# Reshaping a nanobody against an ASCH domain protein

The target was an ASCH domain-containing protein from Pseudomonadota, possibly one domain of a longer chain. Its site was a surface of helices and adjoining loops, where exposed hydrophobic side chains lay among acidic ones. Every structure and every verdict on binding here came from computation, not from experiment.

Target sequence: MKRINAILGSGAESNPEMGPIDDYWDQVIESYPELAVDHQMRSIGIDEETTGLIIDFIKEGEKVGTFSLPWLMESENIPNSHTGQPIILLSYDGKPEIVVQITEIEETTFGEIDYEVTKIDGPPVRDPDVWIPLHRDYWNNILKPYGRACTDDMPVIVEHFKMVYSE

Starting nanobody sequence: QVQLQESGGGLVQAGGSLRLSCAASGSIFSIYPIGWYRQAPGKEREFVAGIFPGDYTRYADSVKGRFTISRDNDTVYLQMNSLKPEDTAVYYCAALFLSVWGRSEDLAYWGQGTQVTVSS

Co-folded model of the target and the binder:
Amino acid sequence: MKRINAILGSGAESNPEMGPIDDYWDQVIESYPELAVDHQMRSIGIDEETTGLIIDFIKEGEKVGTFSLPWLMESENIPNSHTGQPIILLSYDGKPEIVVQITEIEETTFGEIDYEVTKIDGPPVRDPDVWIPLHRDYWNNILKPYGRACTDDMPVIVEHFKMVYSE
Amino acid sequence: QVQLQESGGGLVQAGGSLRLSCAASGSIFSIYPIGWYRQAPGKEREFVAGIFPGDYTRYADSVKGRFTISRDNDTVYLQMNSLKPEDTAVYYCAALFLSVWGRSEDLAYWGQGTQVTVSS
Repeated sequence: MKRINAILGSGAESNPEMGPIDDYWDQVIESYPELAVDHQMRSIGIDEETTGLIIDFIKEGEKVGTFSLPWLMESENIPNSHTGQPIILLSYDGKPEIVVQITEIEETTFGEIDYEVTKIDGPPVRDPDVWIPLHRDYWNNILKPYGRACTDDMPVIVEHFKMVYSE
Repeated sequence: QVQLQESGGGLVQAGGSLRLSCAASGSIFSIYPIGWYRQAPGKEREFVAGIFPGDYTRYADSVKGRFTISRDNDTVYLQMNSLKPEDTAVYYCAALFLSVWGRSEDLAYWGQGTQVTVSS
């Protein structure tokens, strides 16, 4: 089985030590053999505290999905995610914290996003009046080096997930 | 596109207090989580306090009970009480992106910083 490094950018640990992650994954698939498939690893946040906050929302069932951009994944040569795919979420210092599993992939465009989509995100940003301008601004900035903008036509992949391992 | 400006830093004796302010262009405080961070010479930048939509707050353990983050319509404040020499740093405010995966320094808009120096 293949582990896809889906860590984007810098500022978070982008080259974690693989030994501890291999050991963690061995524990996961020993407990849940059905998870022994191709999977991703990802990190988020700008420091230990904000990364921890997002992971806490996931552990508490307050955040039950995330978003990926086909334009960004293509530019970074990262395969798109798929239903059933496990994702190892790393702490800011590159240690494995939880595993989520994609339960549903929804393909949409930025201009079509409303509360039915944004409600999967964590409580501070769930309101579309917060979510939409925040993500338009953010995605405009990260897409600019690739000659793209966060337009209403921009494809967005909504990745619904559940936490499947938290040890 | 988003610009933040810190003010209120200075020199203070241990045990003293300072109040930092973070002013922003535009109406970002209604849509962005706002955080205070600090960086001492030779150290990595560290989280201090954050305020989120709905007045949801978080604090680093090293400042809990001494620092209070708050906001009014267009300004975020960090009230720093019982200051220690270890609090000496450049303090930055930042507008944060907590909902996206796998991002670096582009996850935040940073201010220019304000120096806080706590003498013993």

Residues are numbered sequentially along each chain, not by an antibody scheme. In the starting model, the nanobody's CDR1 rested against target V130, P133, L134 and D137, and CDR2 against target L53, F57 and P124. CDR3 spread across the site from target Y138 to R42, while framework residues met target I46, D47 and E49. Each step changed the nanobody and was compared with the working design, the best one up to that point.

## 1. F97L and G102D

With F97L and G102D in CDR3, the nanobody scored far below the starting design. Its F97 had packed against target L134 and Y138, and its G102 had made a backbone hydrogen bond with target S43. The variant could not be placed reliably. Losing the ring or adding a charge near the target's backbone could each have been responsible.

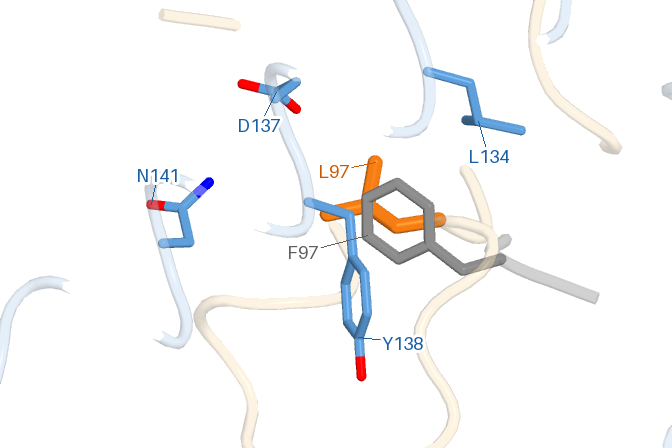
F97L near target L134, D137, Y138 and N141, with the variant laid onto the earlier pose, the old side chain gray, the new one orange and the target blue. In every panel, a dashed line is a polar contact in that particular model; the text counts only contacts that most of the models share.

## 2. F52I

F52I, in CDR2, made binding much less likely by the model. The phenylalanine had lain against target L53 and P124, but isoleucine left the complex without a dependable pose. Since both are hydrophobic, shape was the likelier problem: isoleucine branches close to the backbone and may have crowded the loop.

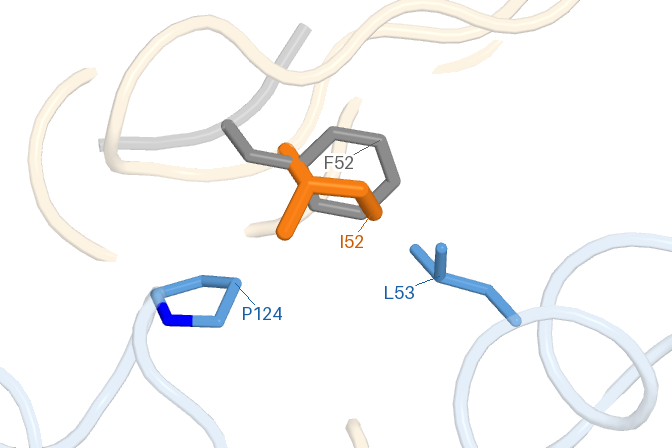
F52I beside target L53 and P124.

## 3. R103L

The CDR3 change R103L was expected to give a weaker binder. The arginine had only grazed target L8, G9, S10, S43, G45 and Y138, yet the leucine variant found no convincing placement. Such light contacts did not explain the result, and the starting design was kept.

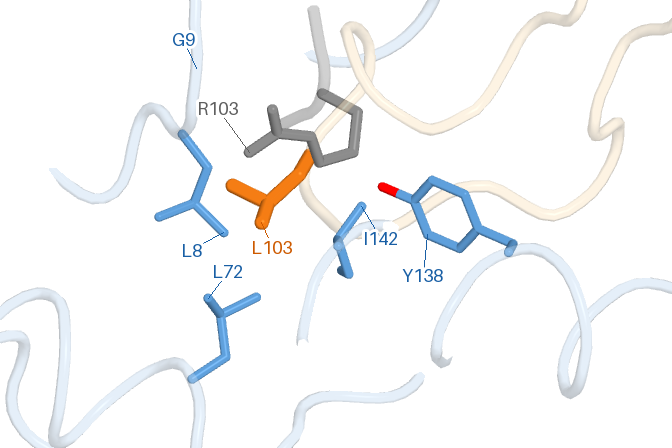
R103L near target L8, G9, Y138 and I142, with the variant laid onto the earlier pose.

## 4. Y56W and L96K

Y56W in CDR2 and L96K in CDR3 were together predicted to stabilize the complex. Nanobody Y56 had packed on target F57, and the larger tryptophan also reached target P123 and P124. Nanobody K96 kept the leucine's contact with target I46 and added a salt bridge to target D47. Lysine suited this spot chemically, with a hydrocarbon stem for the isoleucine and a charged tip for the aspartate.

Nanobody W101 also traded packing on target T66 and L89 for L8 and M73. Neither change could be credited alone, and both entered the working design.

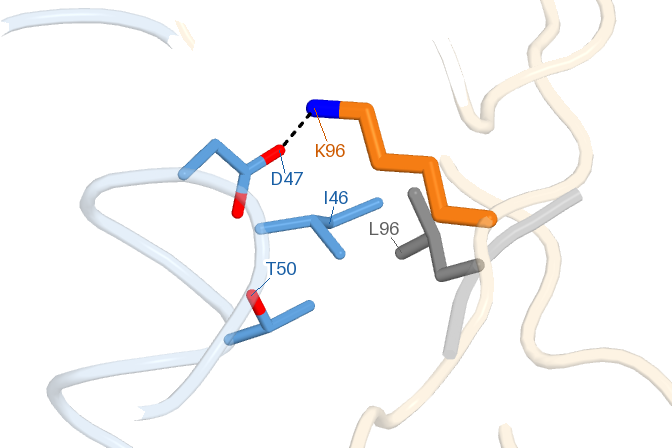
L96K beside target I46, D47 and T50.

## 5. Y32V and F97I

Combining Y32V in CDR1 with F97I in CDR3 gave what was expected to be a much weaker binder. Both nanobody rings had packed on target L134 and D137, with Y32 also hydrogen-bonding to D137 and F97 reaching target Y138. No reliable pose remained. The shorter, branched replacements probably could not cover this helix, and valine had no hydroxyl to offer the aspartate.

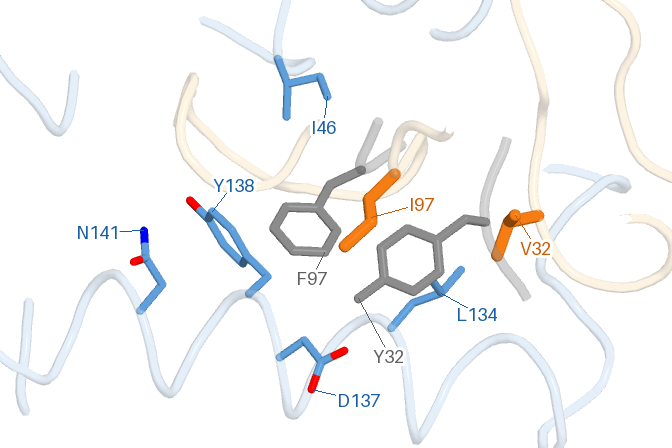
F97I and Y32V near target L134, D137, Y138 and N141.

## 6. Y32I and L98S

The pair Y32I and L98S scored far below the working design. Isoleucine could not supply the hydrogen bond from nanobody Y32 to target D137, and serine put a small polar group where nanobody L98 had packed on target T50, I54 and P124. The model settled on no trustworthy arrangement, and either loss might have accounted for that.

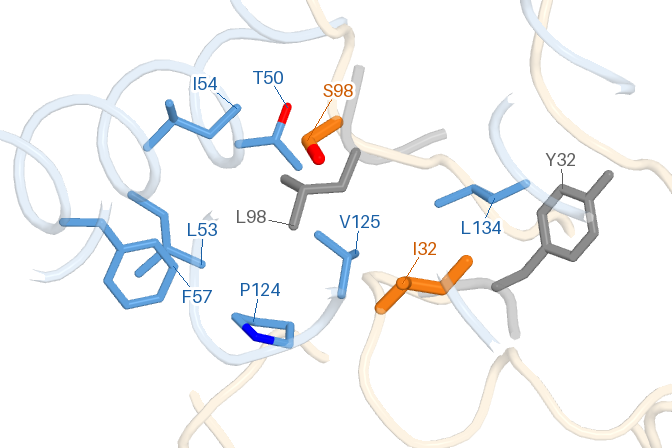
L98S and Y32I near target T50, I54, P124 and L134.

## 7. G102R

G102R left predicted binding essentially unchanged. The glycine had brushed target L8, G9 and Y138, and the arginine lay just as loosely by target L8, G9, S10 and G45. Nanobody W101 gained a hydrogen bond to the backbone of target F67, while nanobody L107 lost its packing on target Y138. There was apparently room for a long, flexible side chain but no net benefit, so glycine stayed.

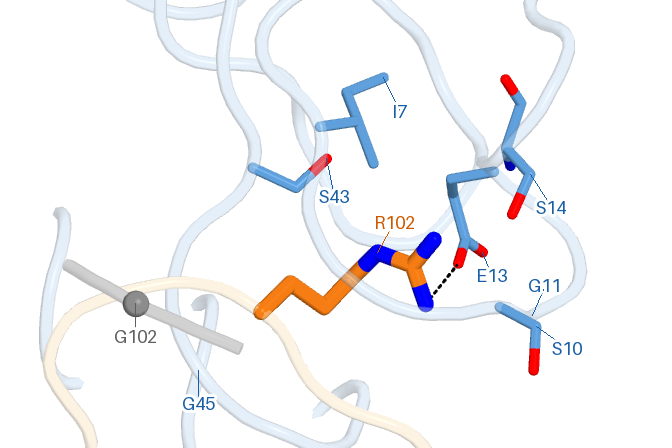
G102R near target S10, E13, S43 and G45, with the old binder laid onto the new pose.

## 8. G102F and L107I

By the model, a nanobody carrying G102F and L107I was less likely to bind. Where glycine had made only glancing contact, nanobody F102 packed on target L72 and M73 and formed a backbone hydrogen bond to target Y138. Nanobody I107 kept the leucine's contacts with target Y138 and I142 but lost N141.

Nanobody Y37 gained a hydrogen bond to target E49, and W101 moved from target L8 and M73 back to T66 and L89. The new ring may have competed with the tryptophan for the same surface, though the effect of L107I could not be separated.

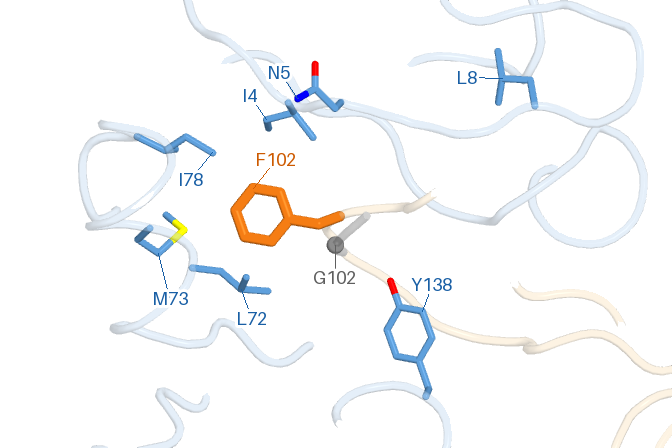
G102F among target L8, L72, M73 and Y138.

## 9. P33L and E105S

P33L in CDR1 with E105S in CDR3 was expected to make a stronger binder. Neither original residue had held a steady contact in the working design. Nanobody L33 only skimmed target E49 and T50, S105 still had no lasting partner, and L98 gained packing on target V125.

The contacts explained little. Replacing proline may have let CDR1 settle differently, or removing a negative charge may have helped against an acidic target. Both changes were carried forward.

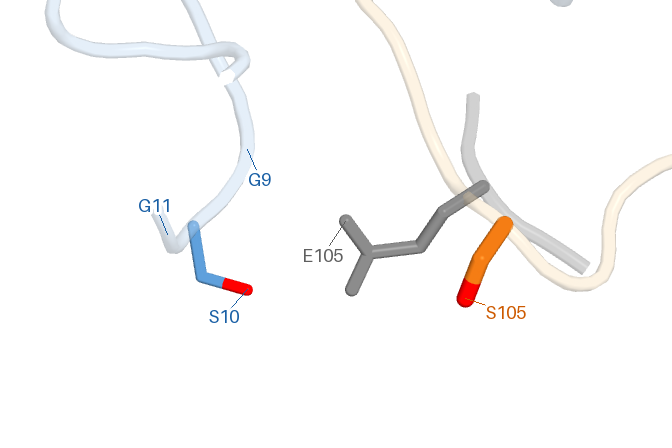
E105S near target G9, S10 and G11.

## 10. P53L

The CDR2 change P53L was predicted to destabilize the complex severely. The proline had packed on target P124 and V130, whereas leucine made only faint contact with them and the whole pose shifted. Nanobody I31 lost target P133, and nanobody Y32 lost both its packing on target L134 and its hydrogen bond to D137. The compact, rigid proline probably helped seat both CDR2 and neighboring CDR1.

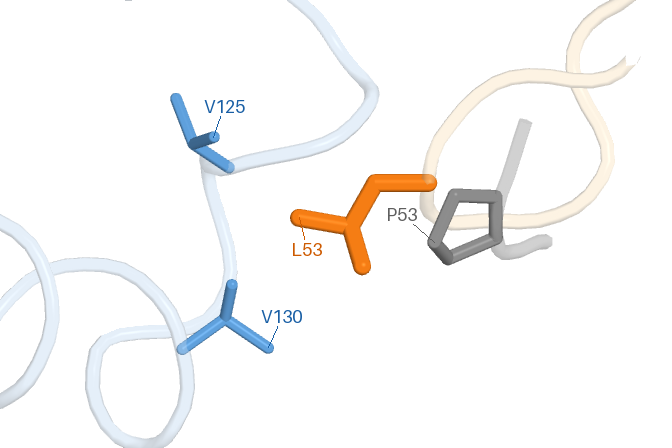
P53L beside target V125 and V130, with the old binder laid onto the new pose.

## 11. K96R and R103K

Exchanging the basic residues through K96R and R103K made binding far less likely in the model. Nanobody K96 had by then been packing on target I46, D47 and T50, with salt bridges to D47 and E49. Arginine kept only the I46 packing and the D47 bridge.

Nanobody R103 had hydrogen-bonded to target S43 and the backbone of E13, S91 and Y92, while lysine merely brushed target L8, G9, S43 and G45. Nanobody L98 also lost target T50. Charge was conserved at both positions, suggesting that side-chain shape and hydrogen-bond geometry mattered too.

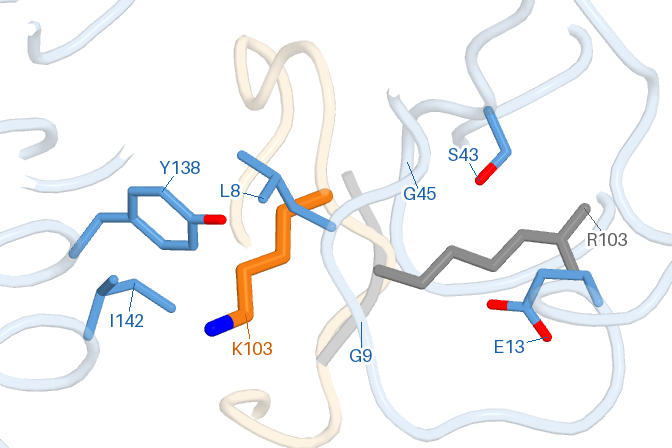
R103K near target L8, G9, E13, S43 and G45.

## 12. S30I and I31R

Two CDR1 changes, S30I and I31R, yielded a variant that scored far below the working design. Nanobody S30 had scarcely reached target V130, while I31 had packed on target V130 and P133. The variant had no credible pose. A charge on that nonpolar patch was a plausible cause, but so was the added bulk next door.

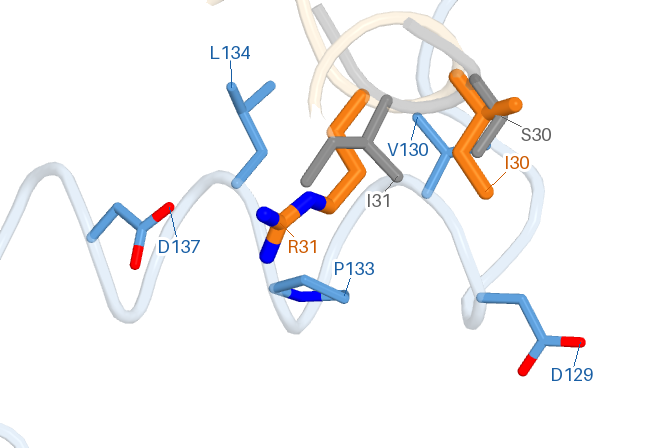
I31R and S30I near target D129, V130, P133 and L134.

## 13. I31M

I31M alone was expected to weaken binding. Methionine retained the isoleucine's packing on target P133 but lost V130. A branched hydrophobic side chain seemed to fit this stretch of helix better than a long, flexible one, so isoleucine remained.

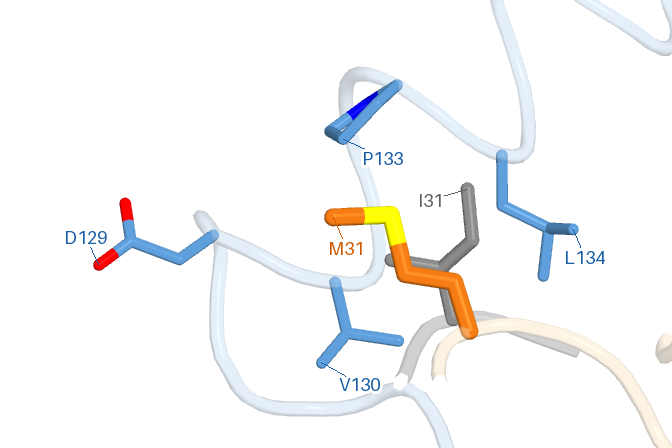
I31M beside target V130, P133 and L134.

## 14. W101F and G102L

Together, W101F and G102L were predicted to destabilize the complex substantially. Nanobody W101 had packed on target R42, S68 and M73 and hydrogen-bonded to the backbone of target A6. Phenylalanine, smaller and lacking the indole NH, packed on target L8 and R42 and lost that bond, though its backbone still bonded to target Y138.

Nanobody L102 replaced glycine's light contacts with packing on target L8 and I142 and a backbone hydrogen bond to Y138. Nanobody W56 gained target P124, and V100 and R103 gained target I46. These additions apparently did not offset the smaller ring, the bulk beside it, or both.

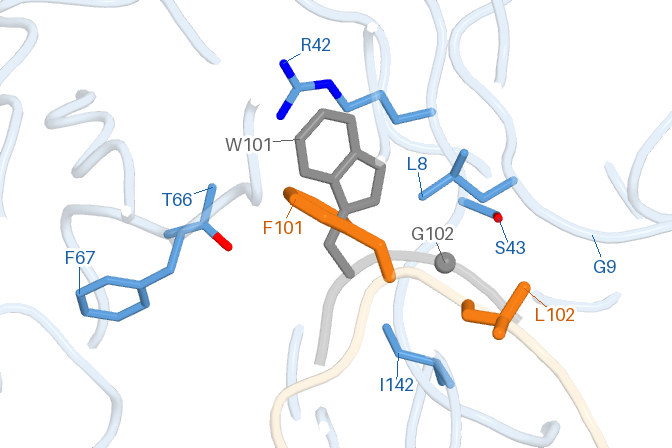
W101F and G102L near target L8, R42, T66 and I142.

## 15. S99K and L107Y

With S99K and L107Y, the nanobody was expected to be a far weaker binder. Its S99 had hydrogen-bonded to target D121 and, through its backbone, to target H135. Its L107 had packed on target Y138, N141 and I142. Both replacements were larger and may have overfilled their spaces, but no reliable pose emerged to show this.

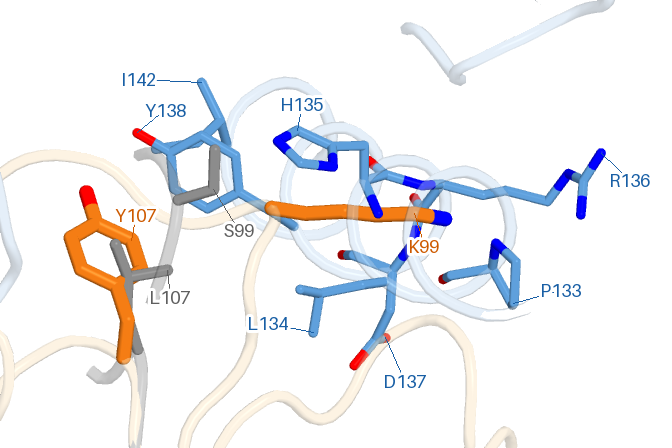
S99K and L107Y near target H135, Y138 and I142, with the variant laid onto the earlier pose.

## 16. F52A

F52A scored above the working design. Alanine kept the contact with target P124 and gave up the phenylalanine's packing on target L53. Nanobody R58 gained a salt bridge to target E49, and S99 gained packing on target V125. Nanobody L98 moved from target T50, I54 and V125 onto F57.

Removing the ring probably gave these neighbors room to rearrange. The isoleucine of step 2, tried in an earlier background, would have kept bulk near the backbone, which could explain its opposite outcome. Alanine joined the working design.

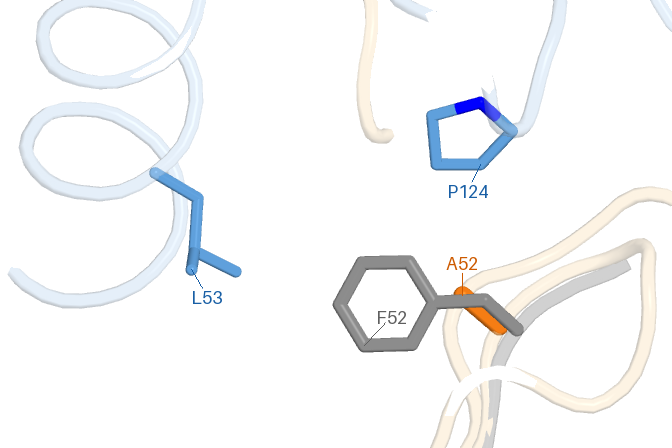
F52A beside target L53 and P124.

## 17. Y32K

The model judged Y32K less likely to bind. Lysine still packed on target L134 and replaced the tyrosine's hydrogen bond to target D137 with a salt bridge. Nanobody W101 gained packing on target A6, but nanobody Y109 lost its hydrogen bonds to target D137 and N141. The new charge pair seemed to come at the expense of the surrounding polar network, and tyrosine was kept.

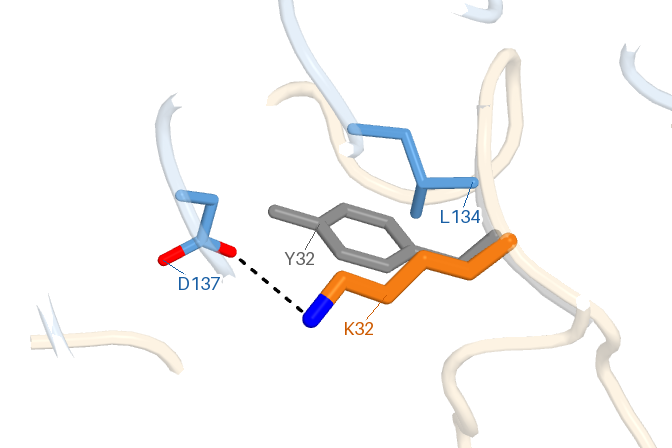
Y32K beside target L134 and D137.

## The resulting design

The best design was the one from step 16, carrying P33L, F52A, Y56W, L96K and E105S. It scored far above the starting nanobody, and its interface was predicted with confidence.

Final nanobody sequence: QVQLQESGGGLVQAGGSLRLSCAASGSIFSIYLIGWYRQAPGKEREFVAGIAPGDWTRYADSVKGRFTISRDNDTVYLQMNSLKPEDTAVYYCAAKFLSVWGRSSDLAYWGQGTQVTVSS

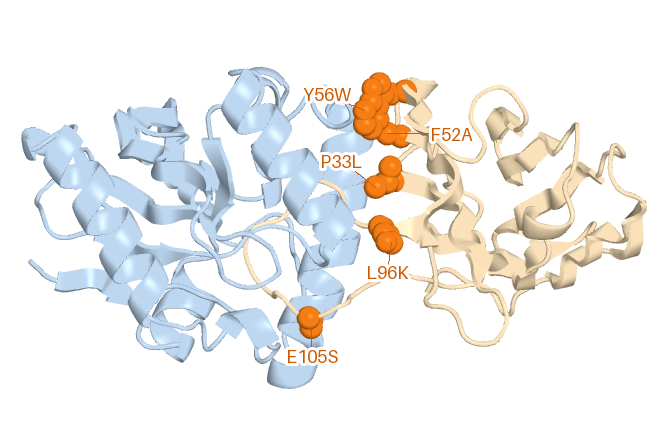
The whole final complex, with the target pale blue, the nanobody pale orange and the side chains that differ from the start as orange spheres.

## What this target wanted from a binder

Along the target helix from V130 to I142, the predictions favored nanobody I31 for branched hydrophobic packing, Y32 and Y109 for hydrogen bonds to target D137, and F97 and L107 against target Y138. At target D47 and E49 they favored positive partners, with nanobody K96 bridging to both and R58 to E49.

Around target L53, F57 and P124, the preferred arrangement was a small nanobody A52 and a rigid P53, with W56 and L98 supplying hydrophobic cover. In CDR3, it was a small polar S99 by target D121, a large W101 against target L8, R42, I44 and M73, and arginine at 103. Position 102 tolerated arginine but gained nothing over glycine. The support for nanobody positions 33, 56, 96 to 99, 101, 105 and 107 came from paired changes, and Y109 and R58 were never varied, so their individual roles were less certain.

The predictions argued against isoleucine at nanobody position 52, leucine at 53 or 103, and methionine at 31, and more tentatively against shrinking the aromatic residues at 32, 97 and 101 or adding hydrophobic bulk at 102. They also disfavored a new salt bridge that cost existing hydrogen bonds.